Client: The target is Ferrous iron transport protein A: MSNRAEKMKKILNQMRYGEKGRIVEIKTTGLRAKLMGMNIRIGKEVKMLAKQPLKGPVAIEVENAQTSLSQEMAKQIVVEV

The starting nanobody, numbered sequentially, is: QVQLQESGGGLVQPGGSLRLSCAASGFTSSIPIESWVRQAPGEGREWVSFIFPSNGKTYYADSVKGRFTIARDNVKNTLYLLMDSLKSDDTAVYYCAKLVKVDEYISRIYWGQGTQVTVSS

Predicted complex (target, then binder):
């Protein structure tokens, strides 16, 4: 088995409602500065607030700030749950 | 500043009906998506319905299809959720939410204060 069950990694858009995870990787460099300005960076805890159906954006919370990310951007953020 | 205010919640018996309203003020640009989102105690927020203001296209969660109707009055800038055949599982705080695009990948979400809907016999 290639993955350990105790420390599961997933991309952000795979988080369940209300689930918390810690950002461990941001795959894109192109939007990293903007994400950092919204306090979305490696080491921060993120909470999944809502997922808009039909491949719509996801709403997340980081340190009491709420942001909506497209599916494309959410797939670039890896969390450990 | 941008303000969203929900109203129309309350206590209702199973099988009952309610109409929620969301009045908006302070918006200076078009809103790409307008939504109703609910949160039951101890749970995450669930998208109940949304509407695209530009063409009126709508979405409903499977749990509310056939019972809830989203509608928008563009003149009054008011969003509605008509709820029929209410069940105890519909008990939640209902939020109106509006997404304003910041760029291709990021949108700002504006939330209202919420209105409580309680379905109990």

Consultant: Every structure and binding outcome here is computed rather than measured.

Client: Assume S107D is introduced in the nanobody's CDR3. Is binding predicted to drop?

Consultant: Ser107 has no assignable contacts, because the starting design cannot be placed reliably. Yes, binding is predicted to drop. The variant's placement is uncertain too, so contacts offer no explanation. Ser107 stays.

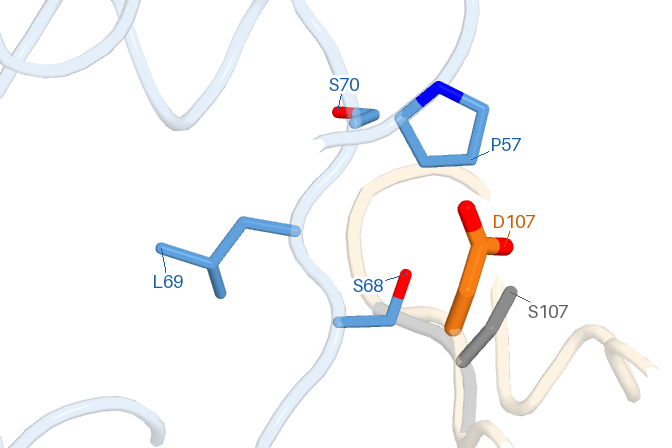
S107D near target Pro57, Ser68, Leu69 and Ser70, with the old side chain gray, the new one orange and target residues blue. Here and below, any dashes link polar atoms that lie close in one sampled model; the text counts only contacts that most of the models share.

Client: Ile33 in CDR1 likewise has no known partner. Sort I33Q: stronger binder, weaker binder, or no change?

Consultant: Stronger, as predicted by the model, and it becomes the working design. Gln33 hydrogen-bonds to target Gln52. An isoleucine side chain cannot do that, so the amide may help settle the nanobody in place.

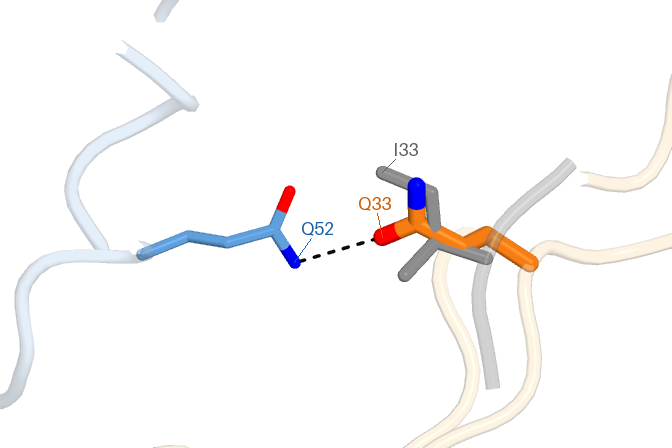
I33Q with target Gln52.

Client: Arg108 in CDR3 grazes target Met38, Gln66 and Thr67. Does R108D reduce binding?

Consultant: No, predicted binding holds. Asp108 makes no lasting contact. Elsewhere, binder Phe52 meets target Leu54, while binder Ile106 leaves target Leu69. The positive charge seems dispensable, but without a gain Arg108 stays.

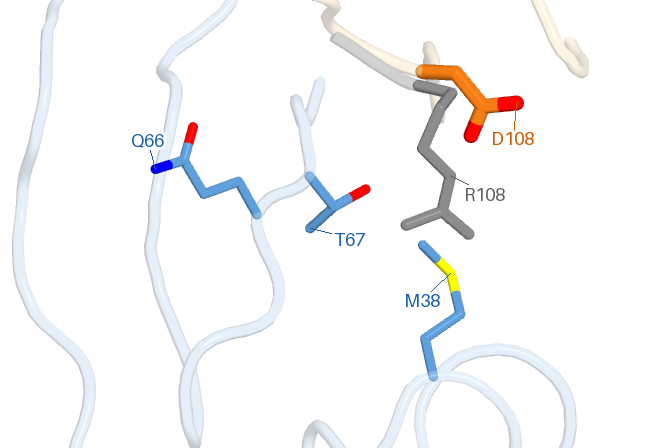
R108D with target Met38, Gln66 and Thr67.

Client: Thr58 in CDR2 has no consistent target partner. Is T58I better, worse, or equivalent?

Consultant: Equivalent in the prediction. Ile58 also stays clear of the target, which probably explains the indifference. Thr58 remains.

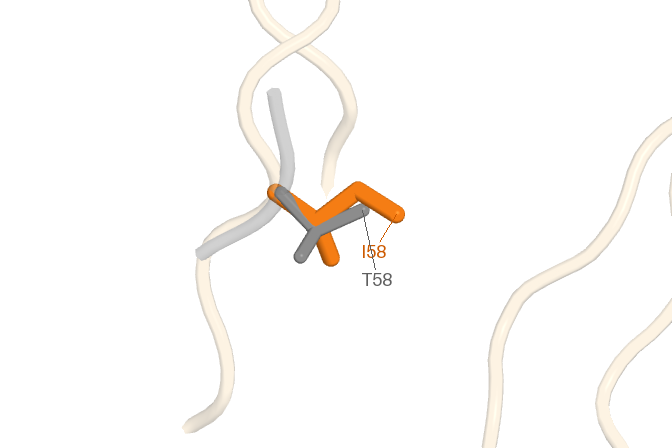
T58I, with no target residue near enough to draw.

Client: Tyr105 in CDR3 rests against target Leu31, Glu72 and Met73, and shares a backbone hydrogen bond with target Ser70. Is Y105G worse than the working design?

Consultant: No, it is predicted to be better, and is carried forward. Gly105 keeps only the backbone bond, but binder Trp47 gains target Ala59, and binder Ile109 gains target Ala59 and Ser68. Removing the ring may let the loop seat more closely: a side chain can make contacts and still be in the way.

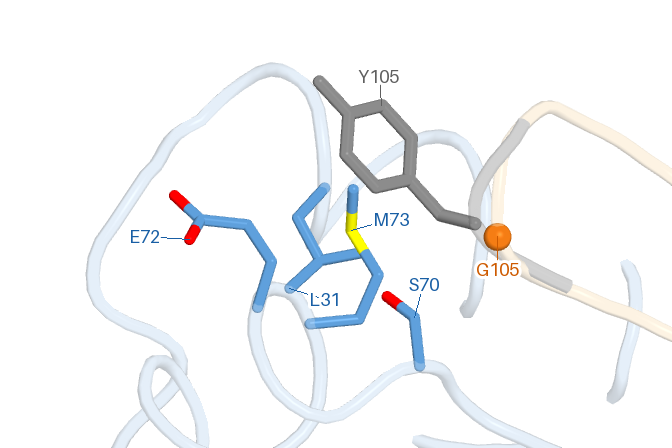
Y105G with target Leu31, Ser70, Glu72 and Met73.

Client: Gly105 holds that backbone bond, and neighbouring Ile106 lies against target Lys34, Met38 and Leu69. Assume G105Q/I106F is introduced. Is binding predicted to drop?

Consultant: Yes, it is predicted to drop, so neither is kept. Gln105 retains the bond and reaches target Leu31 and Met73, while Phe106 adds target Leu35 and Met73. However, binder Trp47, Leu99 and Val102 lose target Ala59, Ser68 and Met38, respectively. Added bulk may prop the interface open, though neither replacement can be blamed alone.

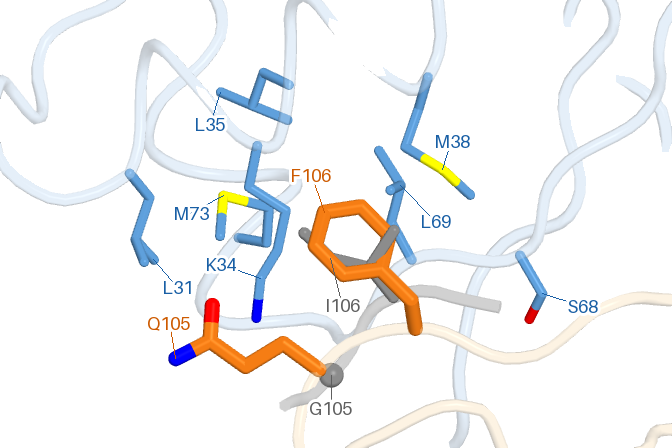
G105Q/I106F with target Leu31, Lys34, Leu35, Met38, Leu69 and Met73.

Client: Val102 in CDR3 contacts target Met38, and Gly105 bonds to target Ser70. Where does V102W/G105I fall: stronger, weaker, or unchanged?

Consultant: Predicted binding is weaker, and the working design stands. The variant has no dependable placement. Crowding by larger side chains is plausible, but their effects cannot be separated.

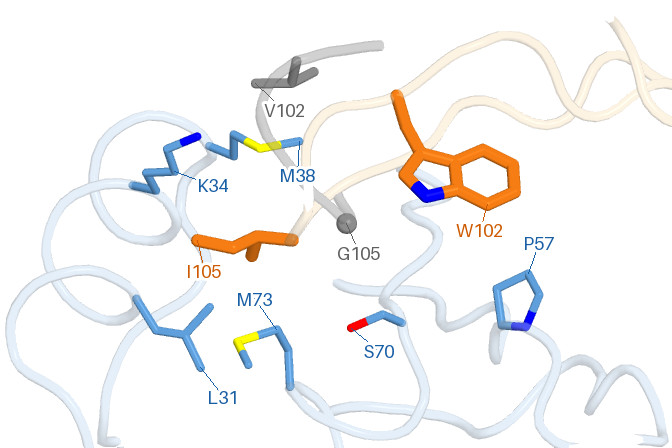
V102W/G105I with target Leu31, Lys34, Met38, Ser70 and Met73.

Client: In CDR2, Phe50 sits against target Gln52 and Pro53, and Tyr59 against target Leu54. Does F50M/Y59L reduce binding?

Consultant: No, modelled binding holds. Met50 keeps both partners, Leu59 only brushes Leu54, and binder Trp47 loses target Ala59. Neither aromatic ring appears essential, but the pair is not adopted.

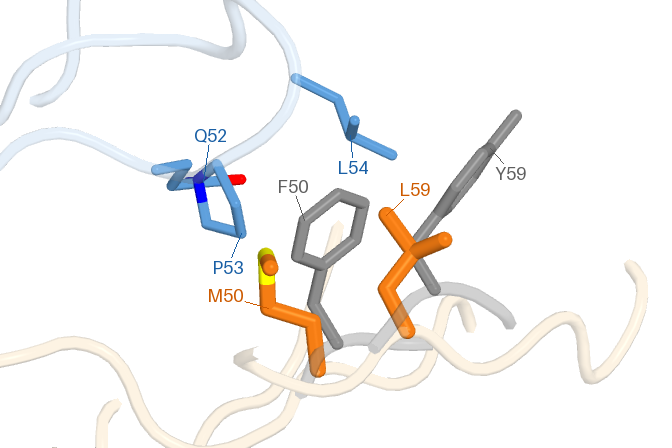
F50M/Y59L with target Gln52, Pro53 and Leu54.

Client: Evaluate F50E, at that same contact with target Gln52 and Pro53: better, worse, or equivalent?

Consultant: Computed binding is equivalent, so Phe50 stays. Glu50 just skims Gln52, binder Gln33 loses its hydrogen bond, and binder Tyr59 leaves target Leu54. The contacts do not explain why these losses are tolerated.

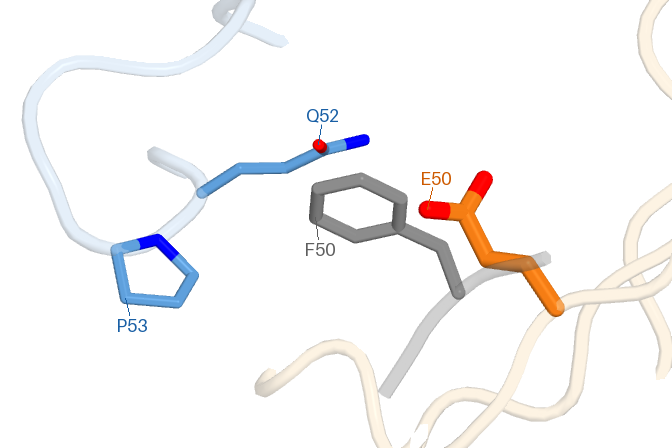
F50E with target Gln52 and Pro53.

Client: Binder Ser107 now pairs backbone to backbone with target Ser68. Is S107V worse than the working design?

Consultant: Yes, it is predicted to be worse, and Ser107 remains. Val107 keeps that pairing and adds packing and another hydrogen bond with Ser68. Yet binder Trp47, Leu99 and Val102 lose target Ala59, Ser68 and Met38. A branched side chain may improve the local fit while displacing the surrounding interface.

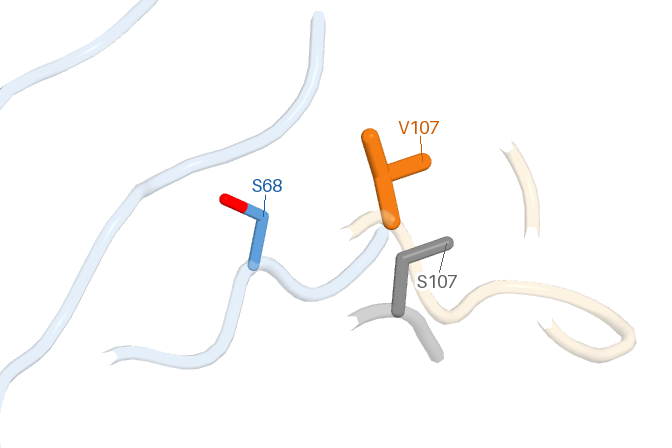
S107V with target Ser68.

Client: Binder Tyr59 leans on target Leu54. With Y59W, is binding predicted to drop?

Consultant: No, it is predicted to stay level. Trp59 rests on target Pro53 instead, apparently trading one nonpolar contact for another. Tyr59 is retained.

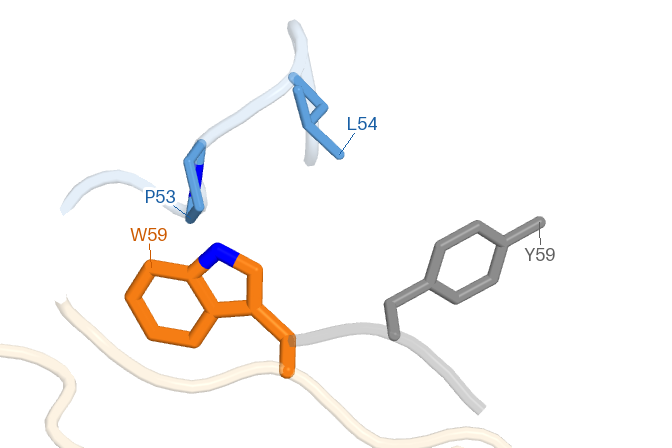
Y59W with target Pro53 and Leu54.

Client: Pro32 in CDR1 has no regular target contact. Ile109 in CDR3 touches target Ala59, Gln66, Thr67 and Ser68, and bonds to Gln66 backbone to backbone. Sort P32A/I109L: stronger, weaker, or no change?

Consultant: Stronger in the prediction, and both join the working design. Ala32 stays off the target, while Leu109 keeps the backbone bond and packs against just Gln66 and Thr67. Leucine might suit that pairing, or losing proline might relax CDR1. The contacts do not settle which matters.

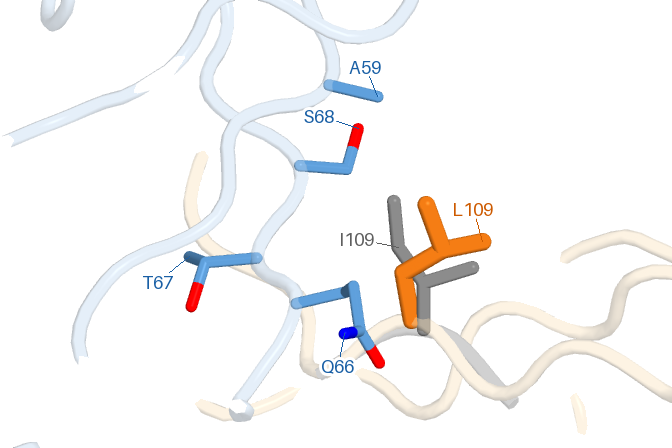
I109L with target Ala59, Gln66, Thr67 and Ser68.

Client: Binder Arg108 now hydrogen-bonds to target Thr67. Does R108K reduce binding?

Consultant: No, binding is expected to hold. Lys108 loses that bond and lightly touches target Met38 and Gln66, suggesting the bond contributes little. Arg108 stays.

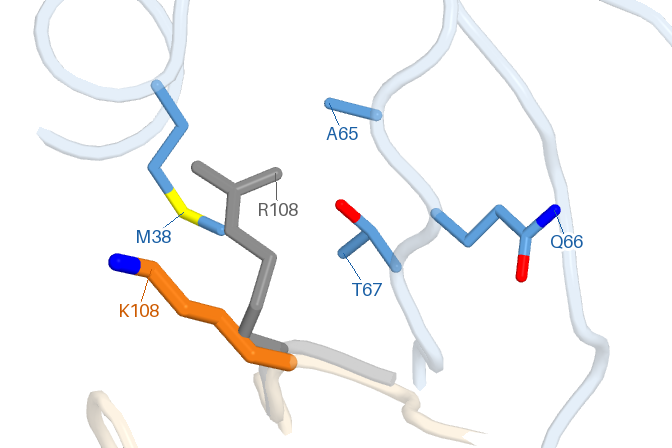
R108K with target Met38, Ala65, Gln66 and Thr67.

Client: Binder Gln33 hydrogen-bonds to target Gln52. Evaluate Q33N: better, worse, or equivalent?

Consultant: A worse predicted binder, so Gln33 is kept. Asn33 scarcely reaches Gln52, probably because it is one carbon shorter. Since F50E loses the same bond without penalty, that may be only part of the reason.

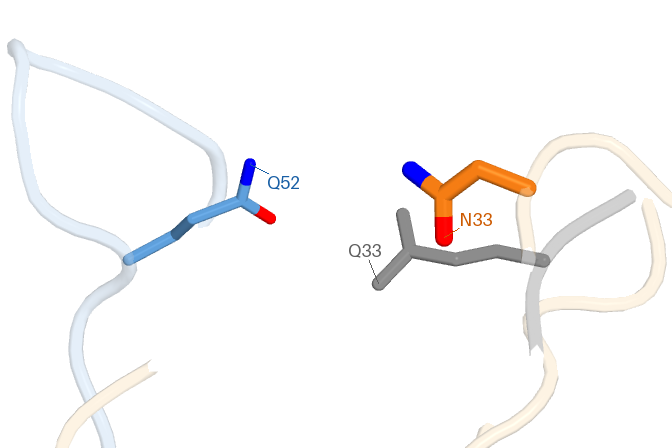
Q33N with target Gln52.

Client: Binder Ile106 nestles among target Lys34, Met38 and Leu69. Is I106Q worse than the working design?

Consultant: Yes, predicted binding is far worse, and Ile106 stays. The variant can no longer be placed reliably. Methionine, leucine and lysine's hydrocarbon stem form a greasy patch, where a polar amide would likely shed water without finding compensating hydrogen bonds.

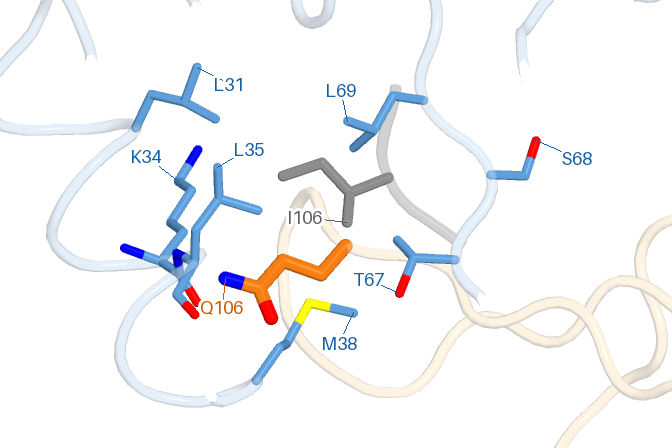
I106Q laid onto the working design's pose, with target Lys34, Leu35, Met38 and Leu69.

Client: Leu99 in CDR3 presses against target Ser68. Assume L99T is introduced. Is binding predicted to drop?

Consultant: No, it is predicted to rise, and the replacement is kept. Thr99 hardly touches Ser68, while binder Leu109 gains target Ala59. A smaller, more polar side chain may leave the loop room to settle beside that serine.

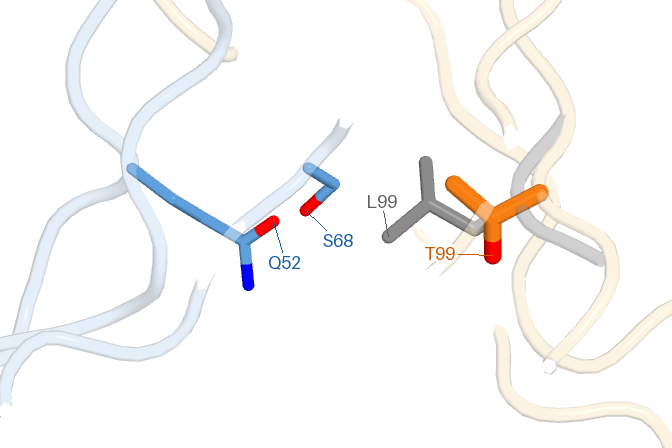
L99T with target Gln52 and Ser68.

Client: Which design is best overall?

Consultant: The one carrying P32A/I33Q/L99T/Y105G/I109L: QVQLQESGGGLVQPGGSLRLSCAASGFTSSIAQESWVRQAPGEGREWVSFIFPSNGKTYYADSVKGRFTIARDNVKNTLYLLMDSLKSDDTAVYYCAKTVKVDEGISRLYWGQGTQVTVSS

It is predicted to bind far better than the start, with moderate confidence in its interface.

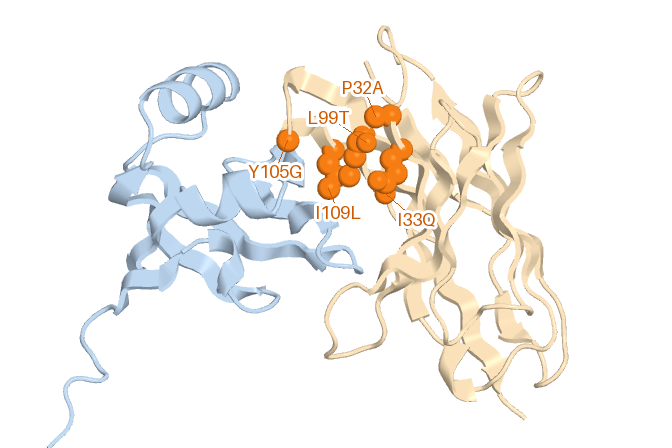
The final complex, with the target pale blue, the binder pale orange and side chains that differ from the start as orange spheres.

Client: What does this target want from a binder?

Consultant: The predictions favor a CDR3 whose backbone pairs with the target's: binder Gly105, Ser107 and Leu109 bond to target Ser70, Ser68 and Gln66. Position 106 wants a hydrophobic side chain, with isoleucine covering target Lys34, Leu35, Met38 and Leu69. Alongside, binder Val102 meets Met38 and binder Asp103 forms a salt bridge with Lys34, though neither contribution is isolated.

Outside CDR3, glutamine is favored at position 33, reaching target Gln52. The framework adds untested contacts, with Trp47 lying along target Ala50 through Pro53 and Gln39 hydrogen-bonding to target Tyr17. Binder positions 50, 58, 59 and 108 tolerate the replacements tried.

The predictions also favor small residues around the paired backbone: glycine at 105, serine at 107 and threonine at 99. They disfavor a shorter amide at 33, extra bulk in the stretch from 102 to 107 and, above all, a polar replacement for Ile106.